A minibinder against a DinB family protein

The starting design is a minibinder of 79 residues, modelled with its first two helices lying against a DinB family protein from Ignavibacteriota. All structures and outcomes here are computed, not measured, and each effect comes from comparing predicted models of the complex.

Target sequence (possibly one domain of the protein): MKKRGGFVVAIEHFRTARGLVKKLVDGLSEEQLFAVPQGYANNIAWNAAHVVVTQQLILYKLSGLELHVSEEAVESFRKGTGLEKITPKLFWEAMDFLVEAPEQLSKDYERGVFESFETYETSTGIVLHNIDEAILFNNYHEGIHLGYMMAMRRSI

Starting design: SDARDLVRFLKSLAEALMAEDPDDDEFRKKLLGKILVQLKALVSGEPIDESDFQGVTVDDDEMADFLDSPEFIDFVENN

Predicted structure:
């Protein structure tokens, strides 16, 4: 039986993370979002859209479910991509889903759509065996990229 | 401050993980370790280095000790 209290809290954490990303993004111009600060390999726009795409990959794609982001967004913002394919259009489309994603997850989780999960070893060495672990790991992952974006903001 | 908001967010993640009670949850201990490394870096002002994250596991007592430490409390109160 799933621990309902723990996942209500985990989804509230997800809402909080996305609120912090939104606050950071809303405080910057498009030029600032796309600027590559000295010493960095990417920008705030890539990191903000990266958390949107990655949440869909590790929760939905690994569960065998359709993504709520386009294939183009995935190929532009997934782990391992550079800046060659990113555009303001793709970025702002990802931001339109930014704060919708926690509500999507809340509904889908309550409805029990996550029936199977492809075990996945993350680059951190943490192995994800099920949707519950993926949700918890994603909250940490969003915190990491928030830290990167805050550091980049000091440099732009 | 945004740094304080992030630290509070990570603290809340850690507290929720510590509230669970599976004795053999290796996933939970590894995730706590990752969160602790990030919390320490944010509080100290040190850069985050991905190599610092490898192989770290943390039990509830280690996390609780850090969250009760003077340096953590001072950061939250003064940032």
């Amino acid at each position: 039986m799933k621990k309902r209290g723990g996942f209500v809290v985990a989804i509230e954490h997800f809402r909080t993370a996305r609120g912090l990303v939104k606050k950071l993004v809303d405080g910057l111009s498009e030029e600032q979002l796309f600027a590559v600060p000295q010493g960095y390999a990417n920008n705030i726009a890539w990191n903000a859209a990266h958390v949107v795409v990655t949440q869909q990959l590790i929760l939905y794609k690994l569960s065998g479910l359709e993504l709520h982001v386009s294939e183009e967004a995935v190929e532009s913002f997934r782990k391992g991509t550079g800046l060659e394919k990113i555009t303001p259009k793709l970025f702002w489309e990802a931001m339109d889903f930014l704060v919708e994603a926690p509500e999507q997850l809340s509904k889908d989780y309550e409805r029990g759509v996550f029936e199977s999960f492809e075990t996945y070893e993350t680059s951190t060495g943490i192995v994800l065996h099920n949707i519950d672990e993926a949700i918890l790991f994603n909250n940490y992952h969003e915190g990491i990229h928030l830290g990167y974006m805050m550091a980049m903001r000091r440099s732009i | 401050s945004d740094a304080r908001d992030l630290v509070r967010f990570l603290k809340s993640l850690a507290e929720a993980l510590m509230a669970e009670d599976p004795d053999d949850d290796e996933f939970r201990k590894k995730l706590l370790g990752k969160i602790l490394v990030q919390l320490k870096a944010l509080v100290s002002g040190e850069p985050i280095d991905e190599s610092d994250f490898q192989g770290v596991t943390v039990d509830d007592d280690e996390m609780a000790d850090f969250l009760d430490s003077p340096e953590f409390i001072d950061f939250v109160e003064n940032n």

The binder's first helix sets Leu6, Phe9 and Leu13 against the target's helices, while Asp2 and Asp5 pair with positive charges nearby. Its second helix lays Phe27, Lys30, Leu31 and Lys34 over a patch that includes the target's Ile126, in a strand, and Leu136 and Tyr140, in a helix. Each mutant is made from the best design so far, called the parent, and compared with it.

The first mutant has asparagine in place of Asp2, which forms salt bridges with the target's Lys23 and Arg153 and rests on Met150. Predicted affinity relative to the parent stays level, and the edit is not kept. Asn2 retains only the Met150 contact. The salt bridges seem to contribute little, perhaps because water competes for charges at this end of the helix.

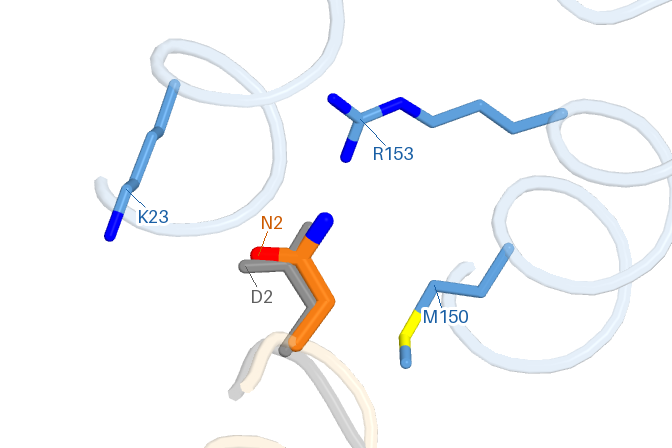
Asparagine in place of Asp2 near the target's Lys23, Met150 and Arg153, with the old side chain gray, the new one orange and target residues blue. Here and below, any dashes link polar atoms that lie close in one sampled model; the text goes by what most predictions agree on, which may be fewer bonds.

Next, arginines go in place of Lys30 and Leu31 in the second helix. Lys30 leans on the target's Ile126, and Leu31 sits against Leu136, Phe137 and Tyr140. The pair leaves the binder's predicted hold far looser, and both edits are dropped. The mutant has no reliable placement on the target. A charge forced into Leu31's hydrophobic surroundings is a likely cause, though neither edit is tested alone.

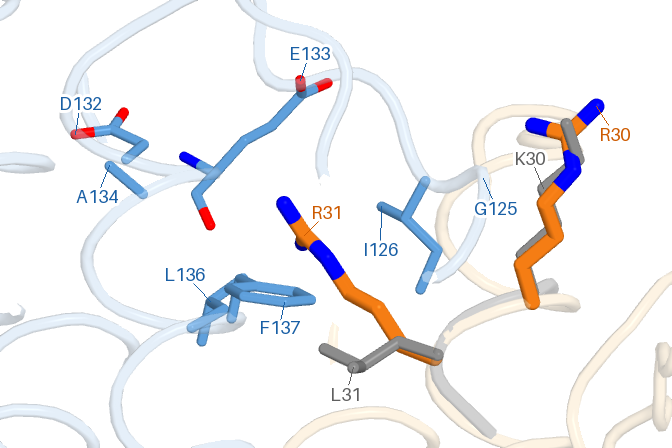
Arginines in place of Lys30 and Leu31, laid onto the parent's pose near the target's Ile126, Leu136 and Phe137.

Another mutant combines asparagine in place of Ala16 with methionine in place of Glu20. Ala16, in the first helix, only grazes the target's Val9 and His13, and Glu20, in the following loop, has no lasting contact. The predicted outcome is a gain in binding, and this mutant becomes the parent. Asn16 packs against Val9 and His13 and Met20 reaches Leu136, while the binder's Glu50 loses its hydrogen bond to Tyr148. Both new side chains plausibly cover surface that was underused, but their shares cannot be separated.

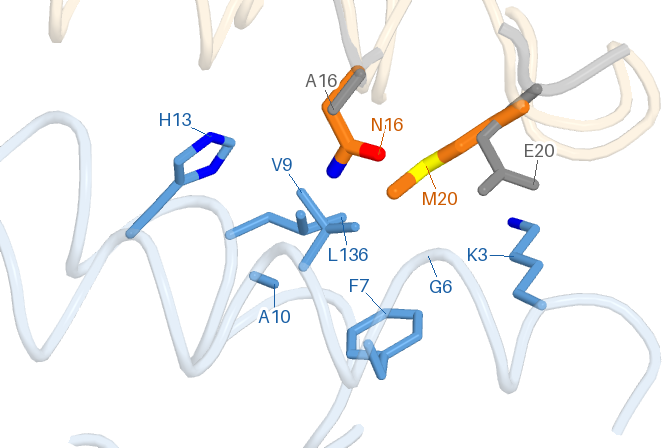
Asparagine in place of Ala16 and methionine in place of Glu20, near the target's Val9, His13 and Leu136.

Glutamine then goes in place of Lys34, which lies on the target's Ile126 and Tyr140 from the second helix. Next to the parent, this mutant is predicted to bind better, and it is carried forward. Gln34 keeps that packing and hydrogen-bonds to both the backbone and side chain of Thr124. Elsewhere, the binder's Leu13 meets Tyr140, Lys30 bonds to the backbone of Gly125, and Glu50 bonds to Ser123. A neutral amide that both donates and accepts hydrogen bonds probably suits this uncharged site better than lysine does.

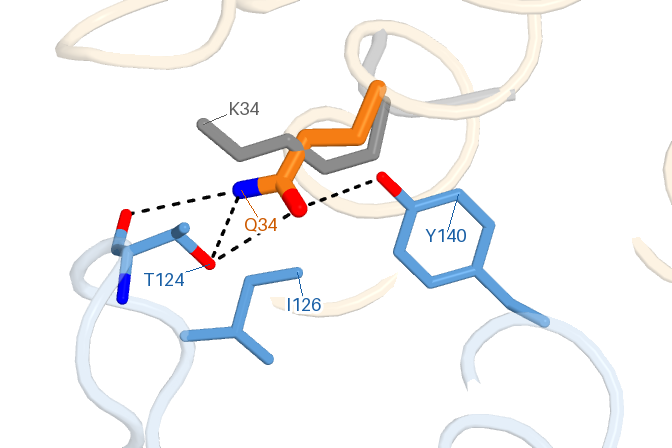
Glutamine in place of Lys34, with the target's Thr124, Ile126 and Tyr140.

Back in the first helix, glutamate goes in place of Asp5, which touches the target's Leu20 and pairs with Lys23. Predicted affinity holds level, so the parent stays. Glu5 makes the same contacts, although the binder's Asp2 loses its own bridge to Lys23. The site appears to accept an acid of either length.

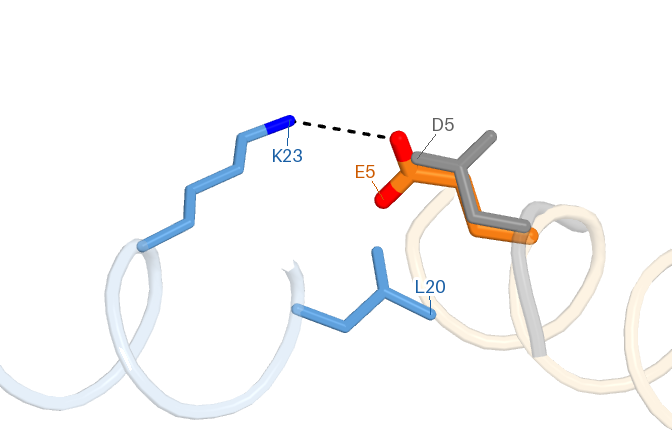
Glutamate in place of Asp5, beside the target's Leu20 and Lys23.

The next mutant has aspartate in place of Leu6 and tyrosine in place of Phe53. Leu6 nestles against the target's Gly143, Leu146 and Met150, and Phe53, in a loop, rests on Thr124 and Ile144. These edits leave the modelled hold much looser and are discarded. No dependable bound arrangement emerges. Burying a carboxylate on a nonpolar surface should be costly, which makes Asp6 the likelier cause, but Tyr53 may contribute.

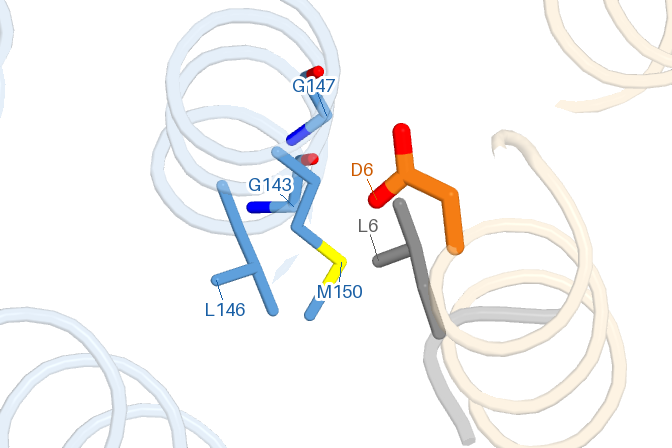
Aspartate in place of Leu6, near the target's Gly143, Leu146, Gly147 and Met150.

Valine is tried in place of Leu13, which reaches from the first helix to the target's His13, Asn139 and Tyr140. The computed outcome is no real change in binding, and leucine stays. The shorter Val13 touches only His13, while the binder's Asn16 gains a hydrogen bond to the backbone of the target's Gly6 and Met20 packs against that glycine. These new contacts may offset the lost ones.

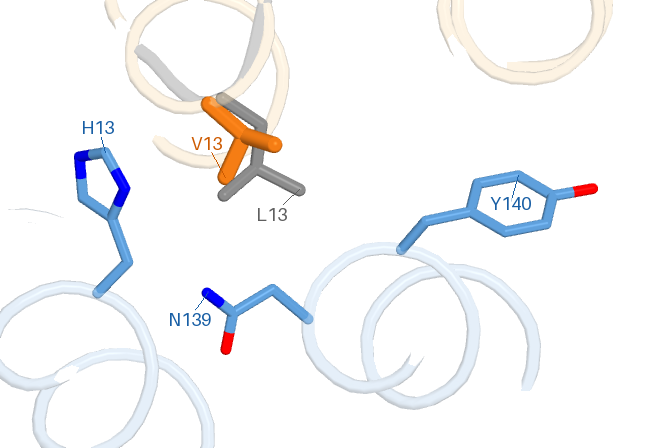
Valine in place of Leu13, with the target's His13, Asn139 and Tyr140.

Tyrosine goes in place of Phe9, whose ring lies among the target's His13, Thr16, Ala17 and Asn139. The mutant is predicted to bind about as well as the parent and is set aside. Tyr9 keeps the ring contacts and adds a hydrogen bond to the backbone of Asn139. That bond may only repay the cost of taking a hydroxyl out of water.

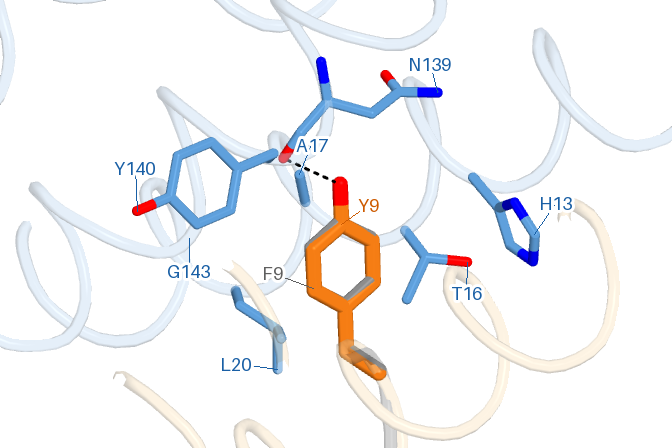
Tyrosine in place of Phe9, among the target's His13, Thr16, Ala17 and Asn139.

Glutamate is then tried in place of Asp2, which bridges to the target's Lys23 and Arg153 and touches Met150. Expected affinity stays level, and the parent is unchanged. Glu2 keeps Arg153 and Met150 but lets go of Lys23. As with asparagine, the exact charge pairing here seems to matter little.

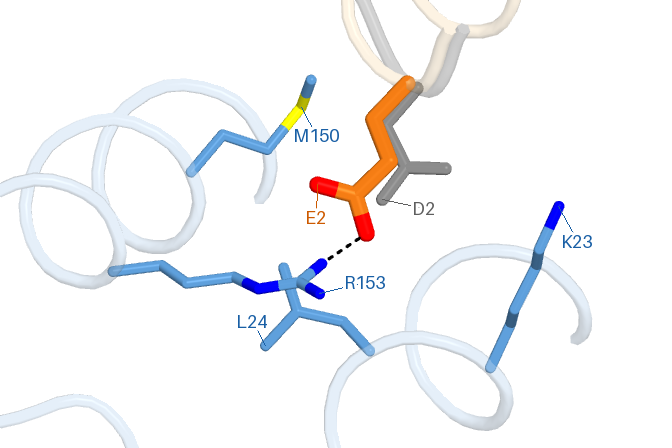
Glutamate in place of Asp2, near the target's Lys23, Met150 and Arg153.

One position along, arginine goes in place of Ala3, which just brushes the target's Met150. The edit leaves the predicted hold as it was and is not adopted. Arg3 comes close to the target's Arg154. The like charges bring no evident penalty, possibly because long side chains at the rim can remain solvated.

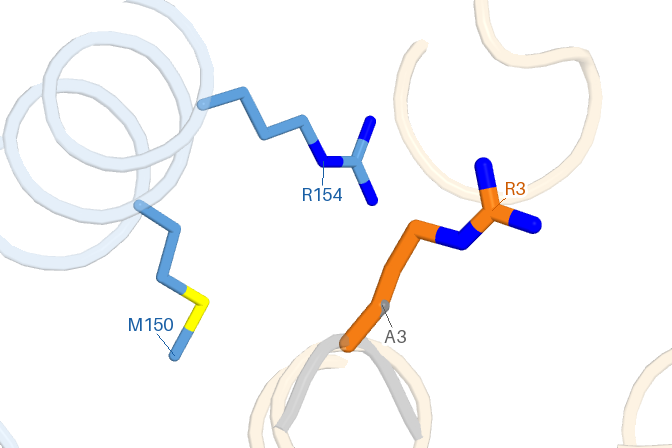
Arginine in place of Ala3, near the target's Met150 and Arg154.

Alanine goes in place of Val58, a loop residue with no persistent target contact. The predicted outcome is a gain in binding, and the mutant takes over as parent. Ala58 makes no lasting contact either, so the contacts do not explain the result. An effect on the binder's own conformation is possible.

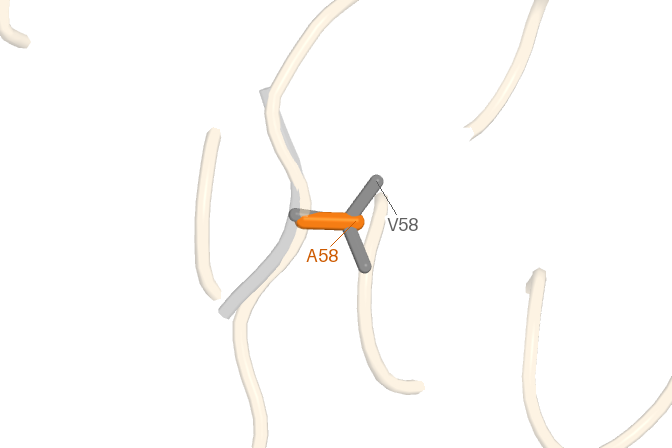
Alanine in place of Val58, with no target residue close enough to be drawn.

On this parent, glutamate in place of Asp2 is combined with arginine in place of Ala3. Asp2 pairs with the target's Lys23 and Arg153 and rests on Met150, which Ala3 skims. The mutant is modelled to bind as well as the parent, and neither edit is kept. Both new residues pack against Met150 and Glu2 bridges to Arg153, but Lys23 loses its bridges from binder positions 2 and 5. This end of the helix again looks tolerant.

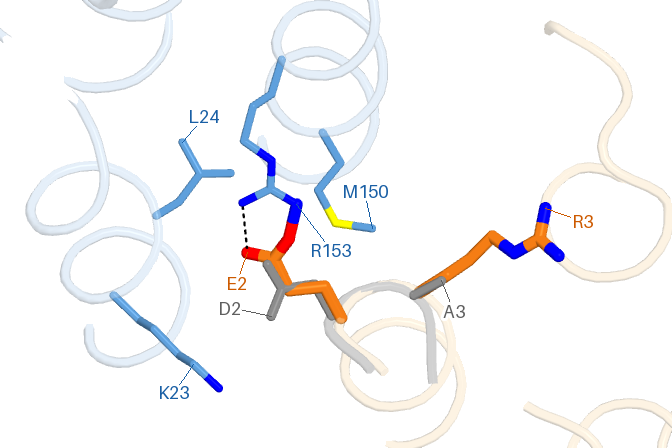
Glutamate in place of Asp2 and arginine in place of Ala3, near the target's Lys23, Met150 and Arg153.

Leucine goes in place of Phe9, the ring against the target's His13, Thr16, Ala17 and Asn139. Predicted affinity falls, so phenylalanine stays. Leu9 keeps the other packing and adds a hydrogen bond from its backbone to His13, but no longer reaches Asn139. The binder's Ser12 loses contact with His13 and Asp5 loses its bridge to Lys23, while Phe53 picks up Tyr140. Since tyrosine is tolerated, the site probably needs the reach and flat face of an aromatic ring.

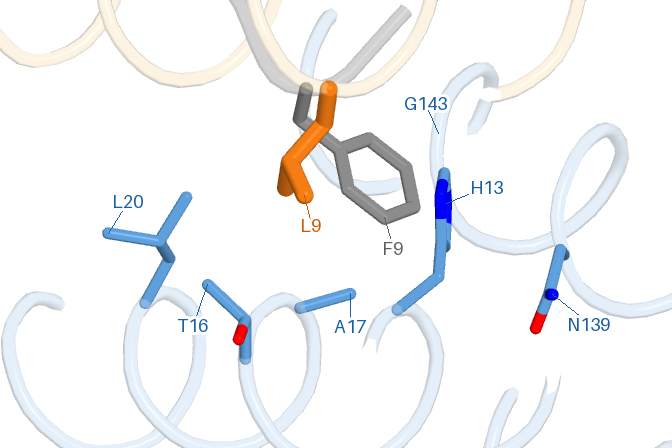
Leucine in place of Phe9, among the target's His13, Thr16, Ala17 and Asn139.

Lysine is tried in place of Gln54, a loop residue that hydrogen-bonds to the backbone of the target's Ser123. This leaves the computed hold about as it was, and the edit is passed over. Lys54 makes only glancing contact with Ser123 and Thr124, which suggests that the original bond is dispensable.

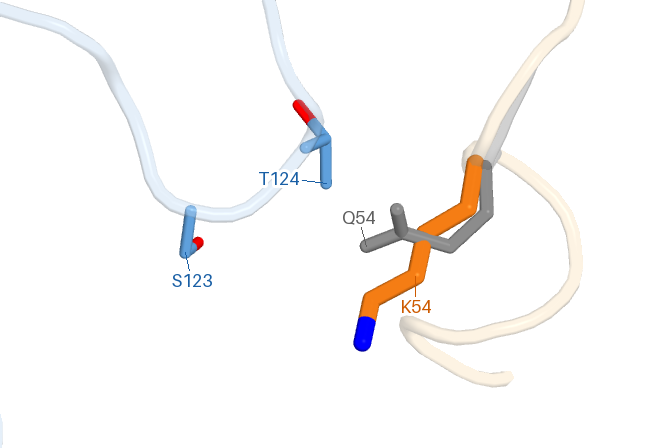
Lysine in place of Gln54, beside the target's Ser123 and Thr124.

Glutamate in place of Asp2 returns alone, now on the Ala58 parent, where Asp2 still contacts the target's Lys23, Arg153 and Met150. The predicted outcome is no real change in binding, and aspartate stays. Glu2 again holds Arg153 and Met150 without Lys23, consistent with that bridge being optional.

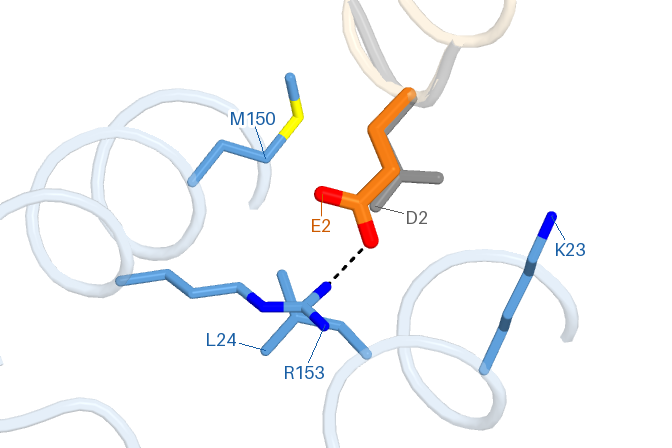
Glutamate in place of Asp2, with the target's Lys23, Leu24, Met150 and Arg153.

Glutamine in place of Leu6 is paired with methionine in place of Phe27. Leu6 packs against the target's Gly143, Leu146 and Met150, and Phe27, in the second helix, covers Ile126, Leu128, Glu133 and Leu136. Next to the parent, this mutant is predicted to bind far worse and is dropped. Its position on the target is too uncertain to assign contacts. Polarity at position 6 would fit the earlier aspartate result, but losing the Phe27 ring could matter as well, and neither edit is isolated.

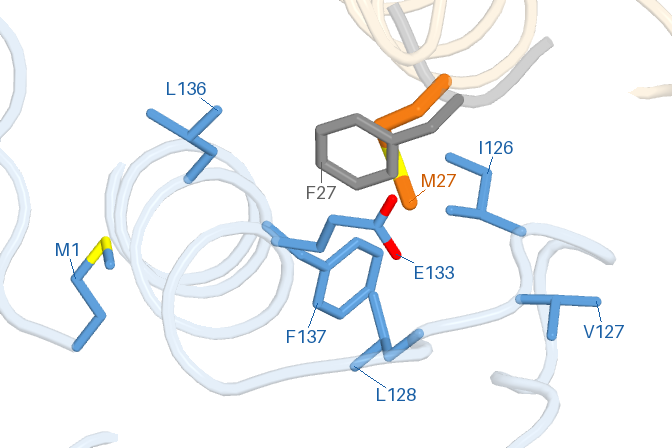
Methionine in place of Phe27, near the target's Ile126, Leu128, Glu133 and Leu136.

The best design overall carries asparagine in place of Ala16, methionine in place of Glu20, glutamine in place of Lys34 and alanine in place of Val58. It is predicted to bind far better than the start, with a confidently modelled interface.

Final design: SDARDLVRFLKSLAENLMAMDPDDDEFRKKLLGQILVQLKALVSGEPIDESDFQGVTADDDEMADFLDSPEFIDFVENN

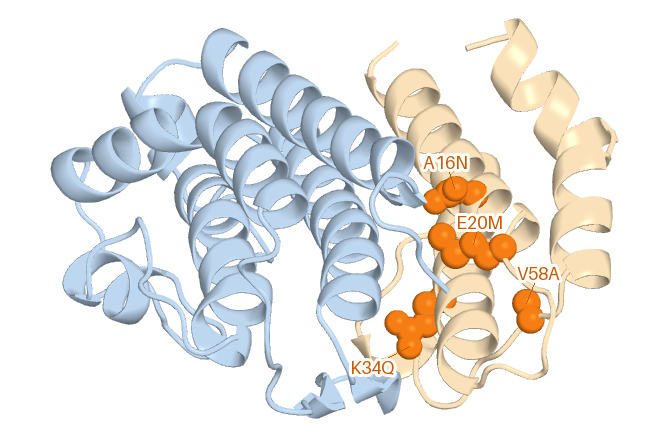
The final complex, with the target pale blue, the binder pale orange and side chains that differ from the start as orange spheres.

Against this target, the predictions favor a nonpolar core spread over both helices. Binder position 9 does best with an aromatic ring, phenylalanine or tyrosine, against the target's His13 and Asn139. Leu6 by the target's Leu146 and Met150, and Phe27 and Leu31 over its Ile126 and Leu136, are best retained, although the evidence comes only from paired edits. Position 13 accepts leucine or valine.

Around that core, the predictions favor glutamine at binder position 34 to hydrogen-bond with the target's Thr124, and Asn16 with Met20 to extend the packing. Ala58 is favored for reasons the contacts leave open. Positions 2, 3, 5 and 54 tolerate the edits tried but gain nothing from them. The changes to avoid are trading the ring at position 9 for leucine and, most likely, putting charged or polar side chains at position 6 or a charge at position 31.